How does a small protein grip the edges of a β-sheet? Exposed strands offer backbone groups that need hydrogen-bond partners in the right alignment, while the side chains beside them mix greasy patches with charges. That is the problem posed by this site on a putative glycosyl hydrolase from Bifidobacterium magnum.

Target sequence (possibly a single domain): MRFGVRIPAWSDGARTLLVDGSPNTTAPEDGIVYVTVDAHSDMTVTLELPMEAKLVRASNRVKETVGQVALMRGPIVYCAESCDNPGPLWLYTVNPGEAASAEHDEGLLGGVTVVRQPAWRQPEDPETQPLYVPATPRPREACEVTMVPYYTWANRDEGQMRVWLPCAPYEADTNR

Starting minibinder, 76 residues: GAAFFSERFYREAGDNSDPSSLLLRIEVDGPTIRLLVAYAEHGPDAIEALDSDDPERDEEVLSVLLQFFFVELDDD

In silico complex, binder last:
Amino acid sequence: MRFGVRIPAWSDGARTLLVDGSPNTTAPEDGIVYVTVDAHSDMTVTLELPMEAKLVRASNRVKETVGQVALMRGPIVYCAESCDNPGPLWLYTVNPGEAASAEHDEGLLGGVTVVRQPAWRQPEDPETQPLYVPATPRPREACEVTMVPYYTWANRDEGQMRVWLPCAPYEADTNR
Amino acid sequence: GAAFFSERFYREAGDNSDPSSLLLRIEVDGPTIRLLVAYAEHGPDAIEALDSDDPERDEEVLSVLLQFFFVELDDD
Repeated sequence: MRFGVRIPAWSDGARTLLVDGSPNTTAPEDGIVYVTVDAHSDMTVTLELPMEAKLVRASNRVKETVGQVALMRGPIVYCAESCDNPGPLWLYTVNPGEAASAEHDEGLLGGVTVVRQPAWRQPEDPETQPLYVPATPRPREACEVTMVPYYTWANRDEGQMRVWLPCAPYEADTNR
Repeated sequence: GAAFFSERFYREAGDNSDPSSLLLRIEVDGPTIRLLVAYAEHGPDAIEALDSDDPERDEEVLSVLLQFFFVELDDD
């Protein structure tokens, strides 16, 4: 029989494939690696894919999210909730120049991997400030946005939730 | 769509003994290979064709496995 292995696009070509414990490095054809095997009772196939936190953006043809990013780990979409992050969520700006960290929390929502994304936040304006003021540079505080898998949303306190967060300008690799 | 997964779900489909791992690990062995073979033979009716002891669990496992694997049977 022939075994087809789909290599997902979100892995960016990074993967480990073992067939009966032996590495297989065959290049995918249209995202698929084929393995021809003899039938045997103890066959194993193992696929390992990186699940590092990555920031993604939509195409710039999607005007609603221009200037914003979402966080993903593999196929898992993440969100920020106000119960995890002090202050209004719209005052956070993702720092794409620093790596996020991930930690598994066995006690949270039945066990989830939490991501802490480097960010800045601006302080909320005092209620006594006029609604409109001169546009001047504003202080901002370095912080982290705590993010959880989107599939856990609405299982906790009422509050704000955001999948898409404002992002500072992305710096591209200049070695092209 | 199928873009949402729980990490717990992948433990049932493979060996994820370290859930804090930054790797998704999916392993198929004899029992799970039989699900994939049944799907190649019977399509959507695979779980019914196997006369599974726990068809709801086997259907859930199969749906995850089909995201990454499929079987092509030889004519032998």

All structures and binding outcomes here are computational estimates, and none has been measured. Target residues are always identified as such; the rest belong to the binder.

At the start, the binder's second strand pairs with the target strand around V45 to L49, and its third strand pairs with the target's R2 to R6. F68, F69, F70 and V71 supply hydrophobic contact, while E7, R25 and E72 form salt bridges with target R73, E48 and R2, respectively. Each mutant is built on the running best and compared with it.

What does Q67L, in the fourth helix, do?

Prediction: Affinity is essentially unchanged. Glutamine and leucine both only graze target R6, so the added hydrophobicity probably has little to bury against. Small contact gains and losses appear elsewhere, and the starting design stays.

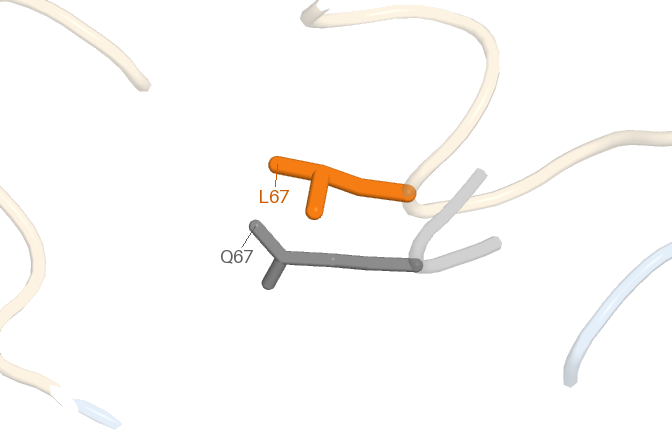
Q67L, with no target residue near enough to draw; close-ups show the old side chain in gray, the new one in orange and target residues in blue. Each close-up shows one of several predicted models, with close polar atoms joined by dashes; the description keeps to bonds found in a majority of the models.

What about E27P in the second strand, with L66P in the fourth helix?

Prediction: Binding holds about level. Position 27 loses its hydrogen bond to target T46, and position 66 its backbone bond to target R6. The binder repositions, and S20 replaces L22 as the backbone partner of target M51. New contacts may offset the losses, but neither proline is kept.

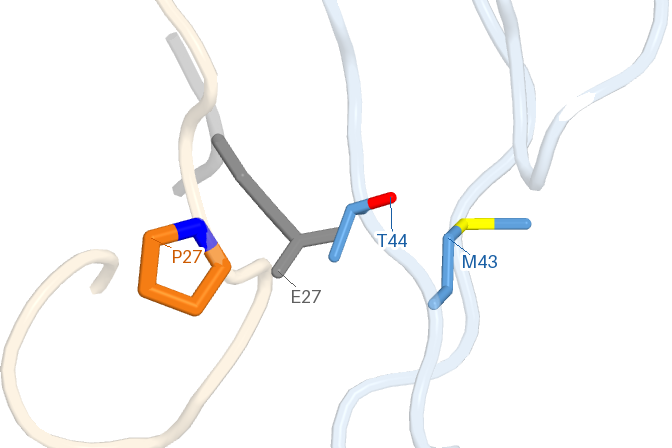
E27P near target M43 and T44, with the old binder laid onto the new pose.

How does E27D fare in the second strand?

Prediction: Affinity stays much the same. Aspartate is a carbon shorter than glutamate but still hydrogen-bonds to target T46, so either acid seems to serve. The starting design remains the running best.

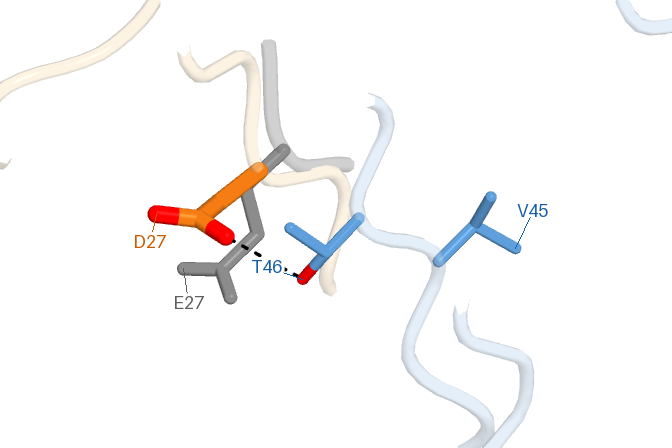
E27D beside target V45 and T46.

What happens with S21T, in the loop before the second strand?

Prediction: Affinity increases, and this mutant becomes the running best. Serine has no lasting contact, whereas threonine, with its extra methyl group, rests against target E48.

The binder also settles differently. L22 and L24 give up their backbone bonds to target M51 and L49, P19 bonds to target R73 through the backbone, and E7 engages target T113 more closely. The benefit may come from this rearrangement as much as from the methyl itself.

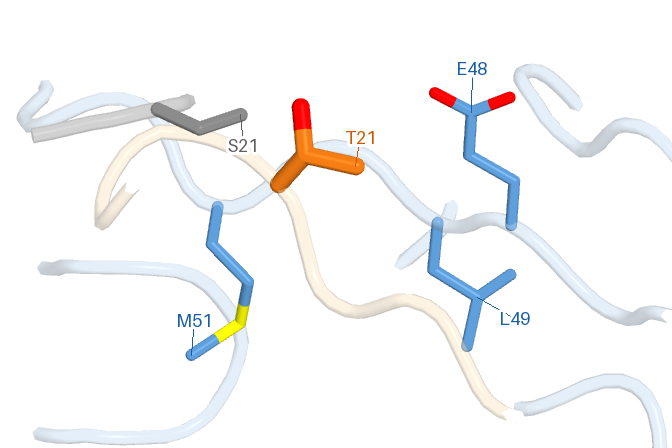
S21T with target E48, L49 and M51, the old binder laid onto the new pose.

What follows from F4M near the N-terminus and F68M in the fourth helix?

Prediction: The pair is expected to weaken binding and is dropped. F4 lies against target Y151, which methionine hardly reaches. F68 fills a hydrophobic patch of target P8, W10, L47 and L49; M68 keeps its backbone pairing with target R6, but of that patch touches only P8. A broad ring plausibly covers it better than a flexible chain. The binder also moves and E7 loses its salt bridge, so the cause is hard to isolate.

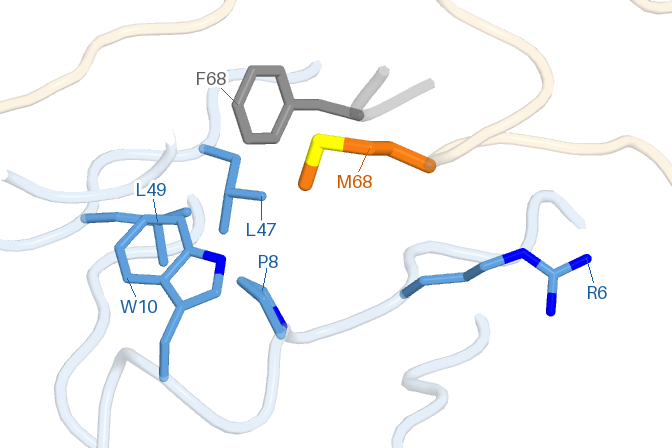
F68M among target R6, P8, W10, L47 and L49.

Does the charge reversal E27R matter in the second strand?

Prediction: It makes no appreciable difference and is not kept. In the current pose, either residue merely brushes target M43 and T44, leaving little opportunity for charge to count.

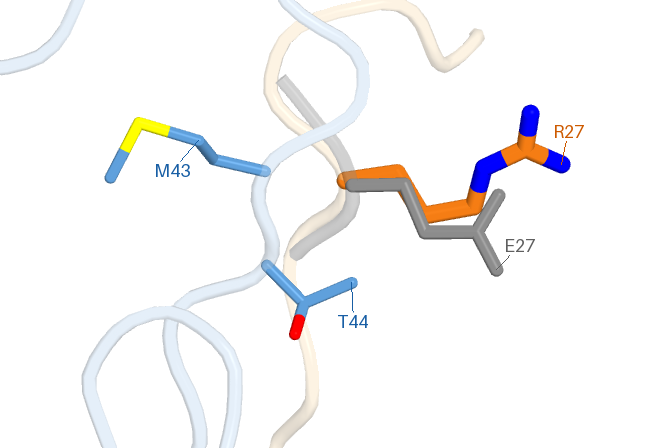
E27R near target M43 and T44.

What does Q67E do in the fourth helix?

Prediction: Binding is about the same, so the running best stands. An acid might seem a natural partner for target R6, but glutamate only skims it, as glutamine does, and forms no salt bridge.

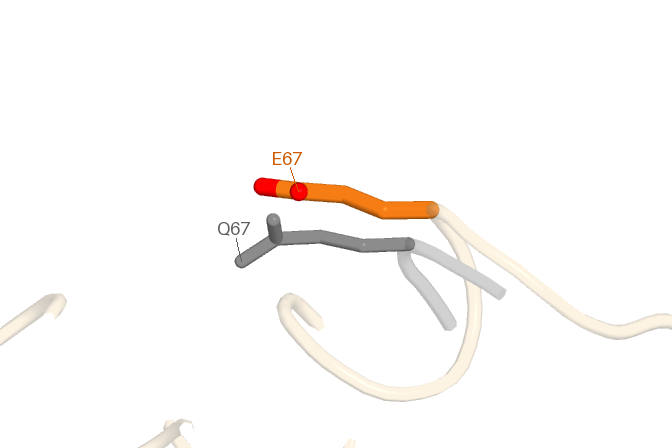
Q67E, with no target residue near enough to draw.

How do the loop change L22Y and the third-strand change V71Q fare together?

Prediction: Affinity decreases sharply, and both are discarded. L22 nestles against target L49 and M51; the larger tyrosine instead reaches target E52 and A102 as the binder moves. V71 touches target M1 and F3, while glutamine retains only F3. Displacing the leucine or putting a polar amide on a greasy surface could each be costly.

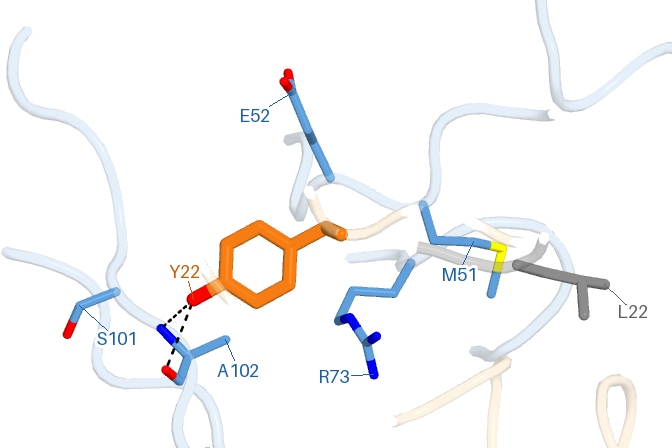
L22Y with target M51, E52, R73 and A102, the old binder laid onto the new pose.

What is the effect of I26T in the second strand?

Prediction: The mutant is less likely to bind, by the model, and is set aside. Both residues touch target F3 and pair with the backbone of target V45. Threonine preserves the branched shape but is smaller and polar, probably a poorer neighbor for an aromatic ring. D29 also loses its backbone pairing with target S41.

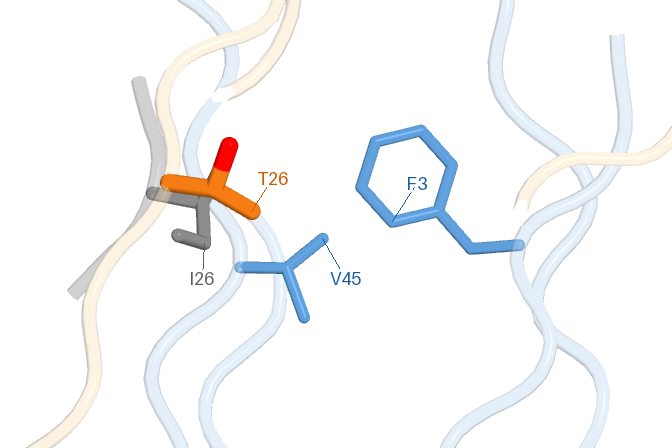
I26T beside target F3 and V45.

What comes of E7K in the first helix, E72S in the third strand and L73Y just beyond it?

Prediction: Together they are expected to weaken binding greatly, and none is retained. E7 forms a salt bridge with target R73 and hydrogen bonds with target T113; lysine abandons these for target E106. S72 keeps the backbone pairing with target R2 but loses the salt bridge. Binder position 73 makes no lasting contact either way. Removing the acids that face target arginines is the likely cause, though their shares cannot be separated.

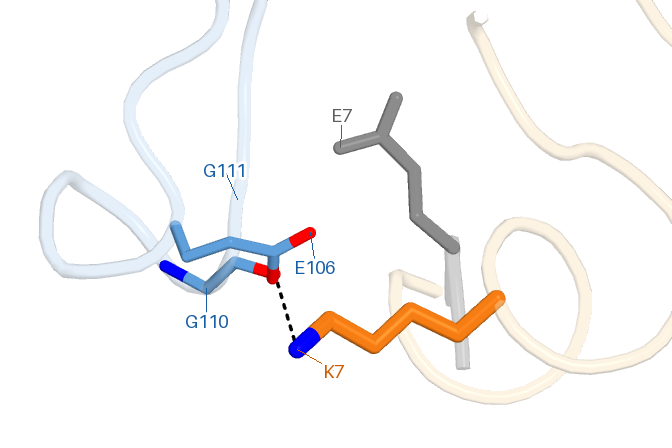
E7K with target E106, G110 and G111, the old binder laid onto the new pose.

What about P19L in the first strand, with L23Y in the second?

Prediction: The pair strengthens binding in the model and joins the running best. Proline touches target A102 and bonds to target R73 through the backbone. After the binder repositions, leucine lies against target M51, a good hydrophobic match, and S20 takes over the bond to target R73. Position 23 moves from target T46 to E48, where tyrosine offers a broad contact face. Either change, or both, could account for the gain.

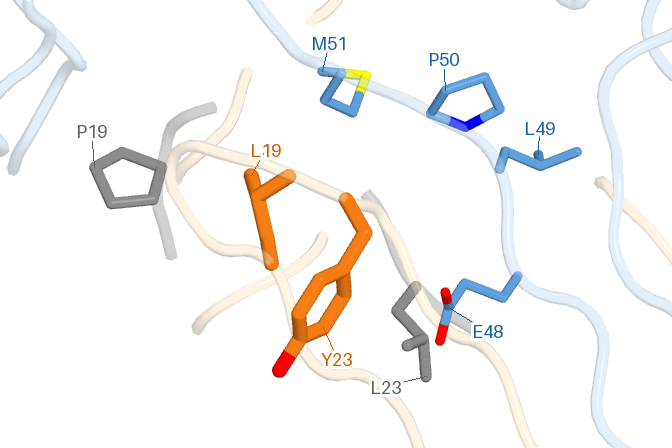
P19L and L23Y along target E48 to M51, with the old binder laid onto the new pose.

How does L19Q in the first strand fare with the loop change D29Y?

Prediction: Affinity decreases, so the running best stays. Glutamine loses the leucine's contact with target M51, while position 29 hardly meets target M43 and T44 with either side chain. This points toward the lost hydrophobic contact, without proving it.

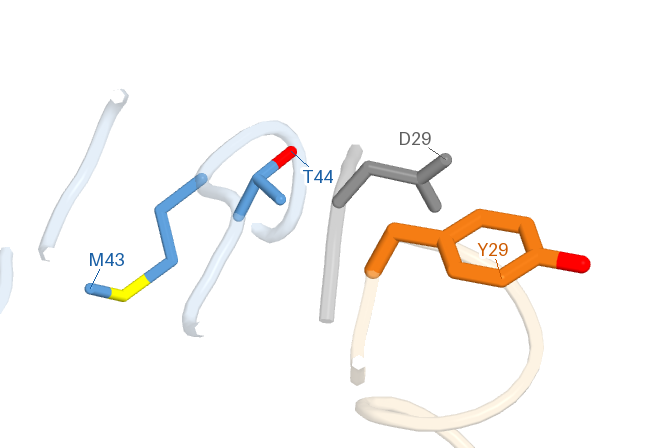
D29Y near target M43 and T44.

What happens with E12S in the first helix, E27R in the second strand and D51G in a loop?

Prediction: Affinity increases, and all three are carried forward. The changed residues' contacts do not explain why: positions 12 and 51 have no stable target partner, and arginine gives up the hydrogen bond to target T46. Elsewhere, S6 gains contact with target Y151, and E7 with target V112 and T113. The effect may be indirect, through shape or reduced negative charge. E27R alone was neutral in an earlier design.

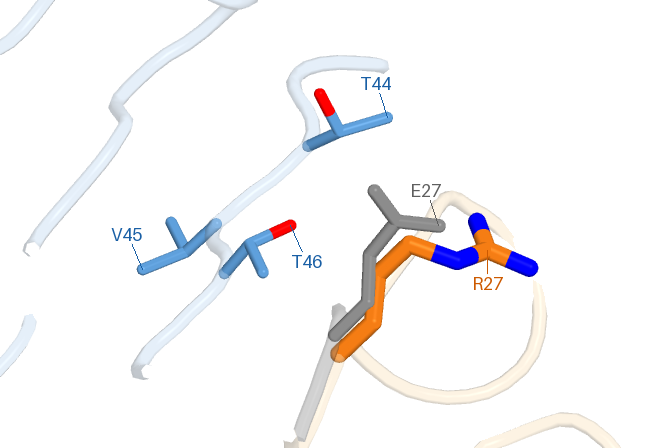
E27R beside target T44, V45 and T46.

What do Y10F in the first helix and R27Y in the second strand do?

Prediction: Binding is comparable, and neither is adopted. Either ring at position 10 rests on target P75, suggesting that the hydroxyl matters little. Y27 makes fuller contact with target T46 than arginine does, without an evident payoff.

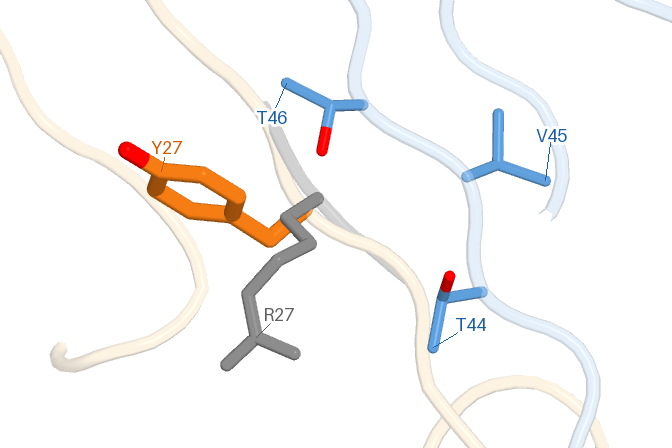
R27Y beside target T44, V45 and T46.

What results from E7L in the first helix, L22W in the loop and R25V in the second strand?

Prediction: This mutant is far less likely to bind, by the model, and is dropped. It cannot be placed reliably on the target, so its contacts are unknown. The changes remove the charges that pair E7 with target R73 and R25 with target E48, and add bulk where L22 pairs with target M51. Any of these could contribute.

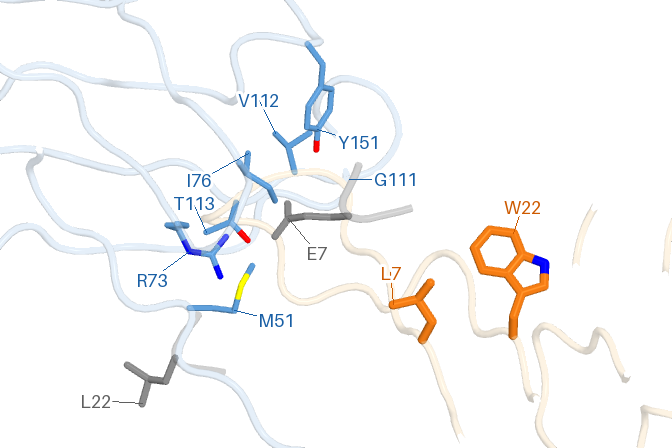
E7L and L22W near target M51, R73, T113 and Y151, with the mutant laid onto the earlier design's pose.

How about L19V in the first strand, R27Q in the second and L36N in the second helix?

Prediction: Affinity falls steeply, and the running best is unchanged. No trustworthy bound arrangement emerges. Beforehand, L19 touches target M51 and L36 touches target F3, so shortening one and making the other polar may undermine hydrophobic contact. Position 27, tolerant so far, is a less likely cause.

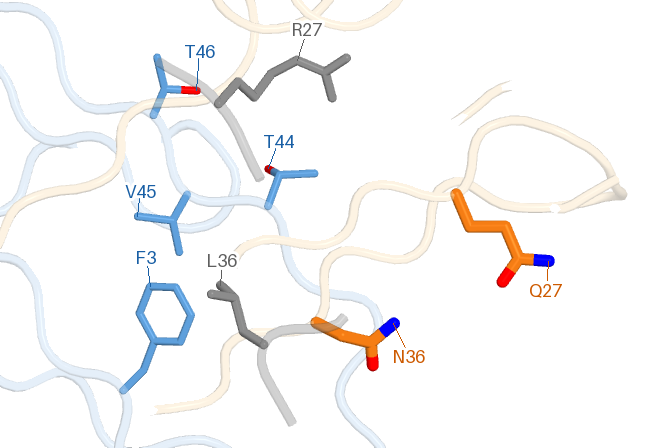
L36N and R27Q near target F3 and T44 to T46, with the mutant laid onto the earlier design's pose.

What do L22I in the loop and I33T in the second helix bring?

Prediction: They are expected to weaken binding substantially and are not kept. The binder shifts, and the backbone partner of position 22 switches from target M51 to L49. Position 33 leaves target M43, placing a polar threonine by target M1 and F3, and L19 loses its contact with target M51. Branching next to the backbone at 22 or lost hydrophobicity at 33 might be responsible.

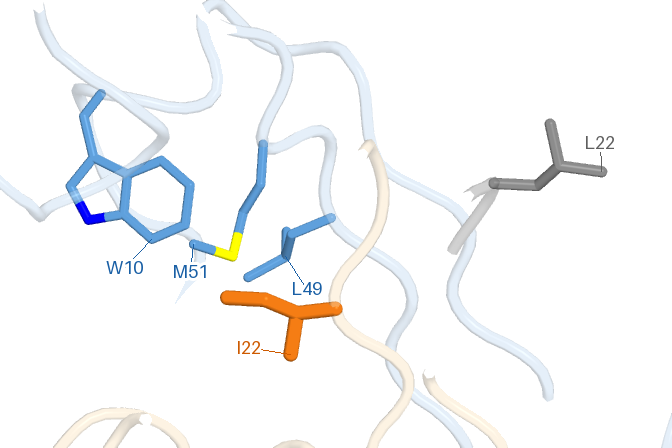
L22I with target W10, L49 and M51, the old binder laid onto the new pose.

The best design overall carries E12S, P19L, S21T, L23Y, E27R and D51G. Its interface is modelled with confidence, and its predicted binding is far better than that of the start.

Final sequence: GAAFFSERFYRSAGDNSDLSTLYLRIRVDGPTIRLLVAYAEHGPDAIEALGSDDPERDEEVLSVLLQFFFVELDDD

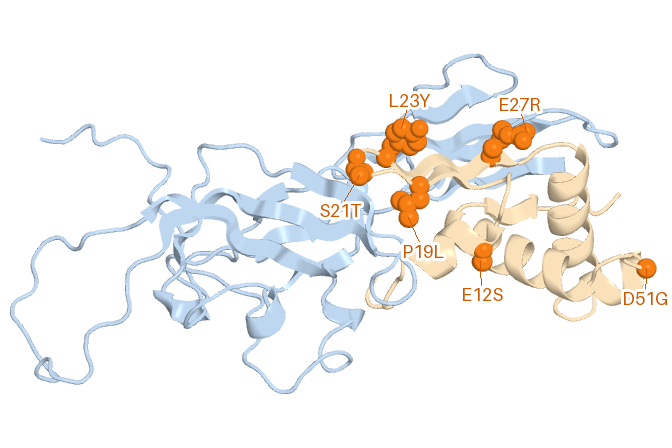
The final complex, with the target in pale blue, the binder in pale orange and side chains that differ from the start as orange spheres.

For this target, the predictions favor backbone pairing along both strands, target R2 to R6 and V45 to M51, backed by hydrophobic side chains. I26, V28, L36, F69 and V71 gather around target F3, I33 meets target M43, and F68 covers target P8, L47 and L49. Near target M51 they favor leucines at 19 and 22, alongside T21 and Y23. They also favor matched charges: acids at 7 and 72 for target R73 and R2, and arginine at 25 for target E48.

Positions 27 and 67 appear permissive. The changes to avoid are polar replacements in the hydrophobic cluster, loss of the ring at 68, reshaping of residue 22 and removal of the salt bridges. Of these, only I26T was tested alone, so the other cautions are inferred from combined changes.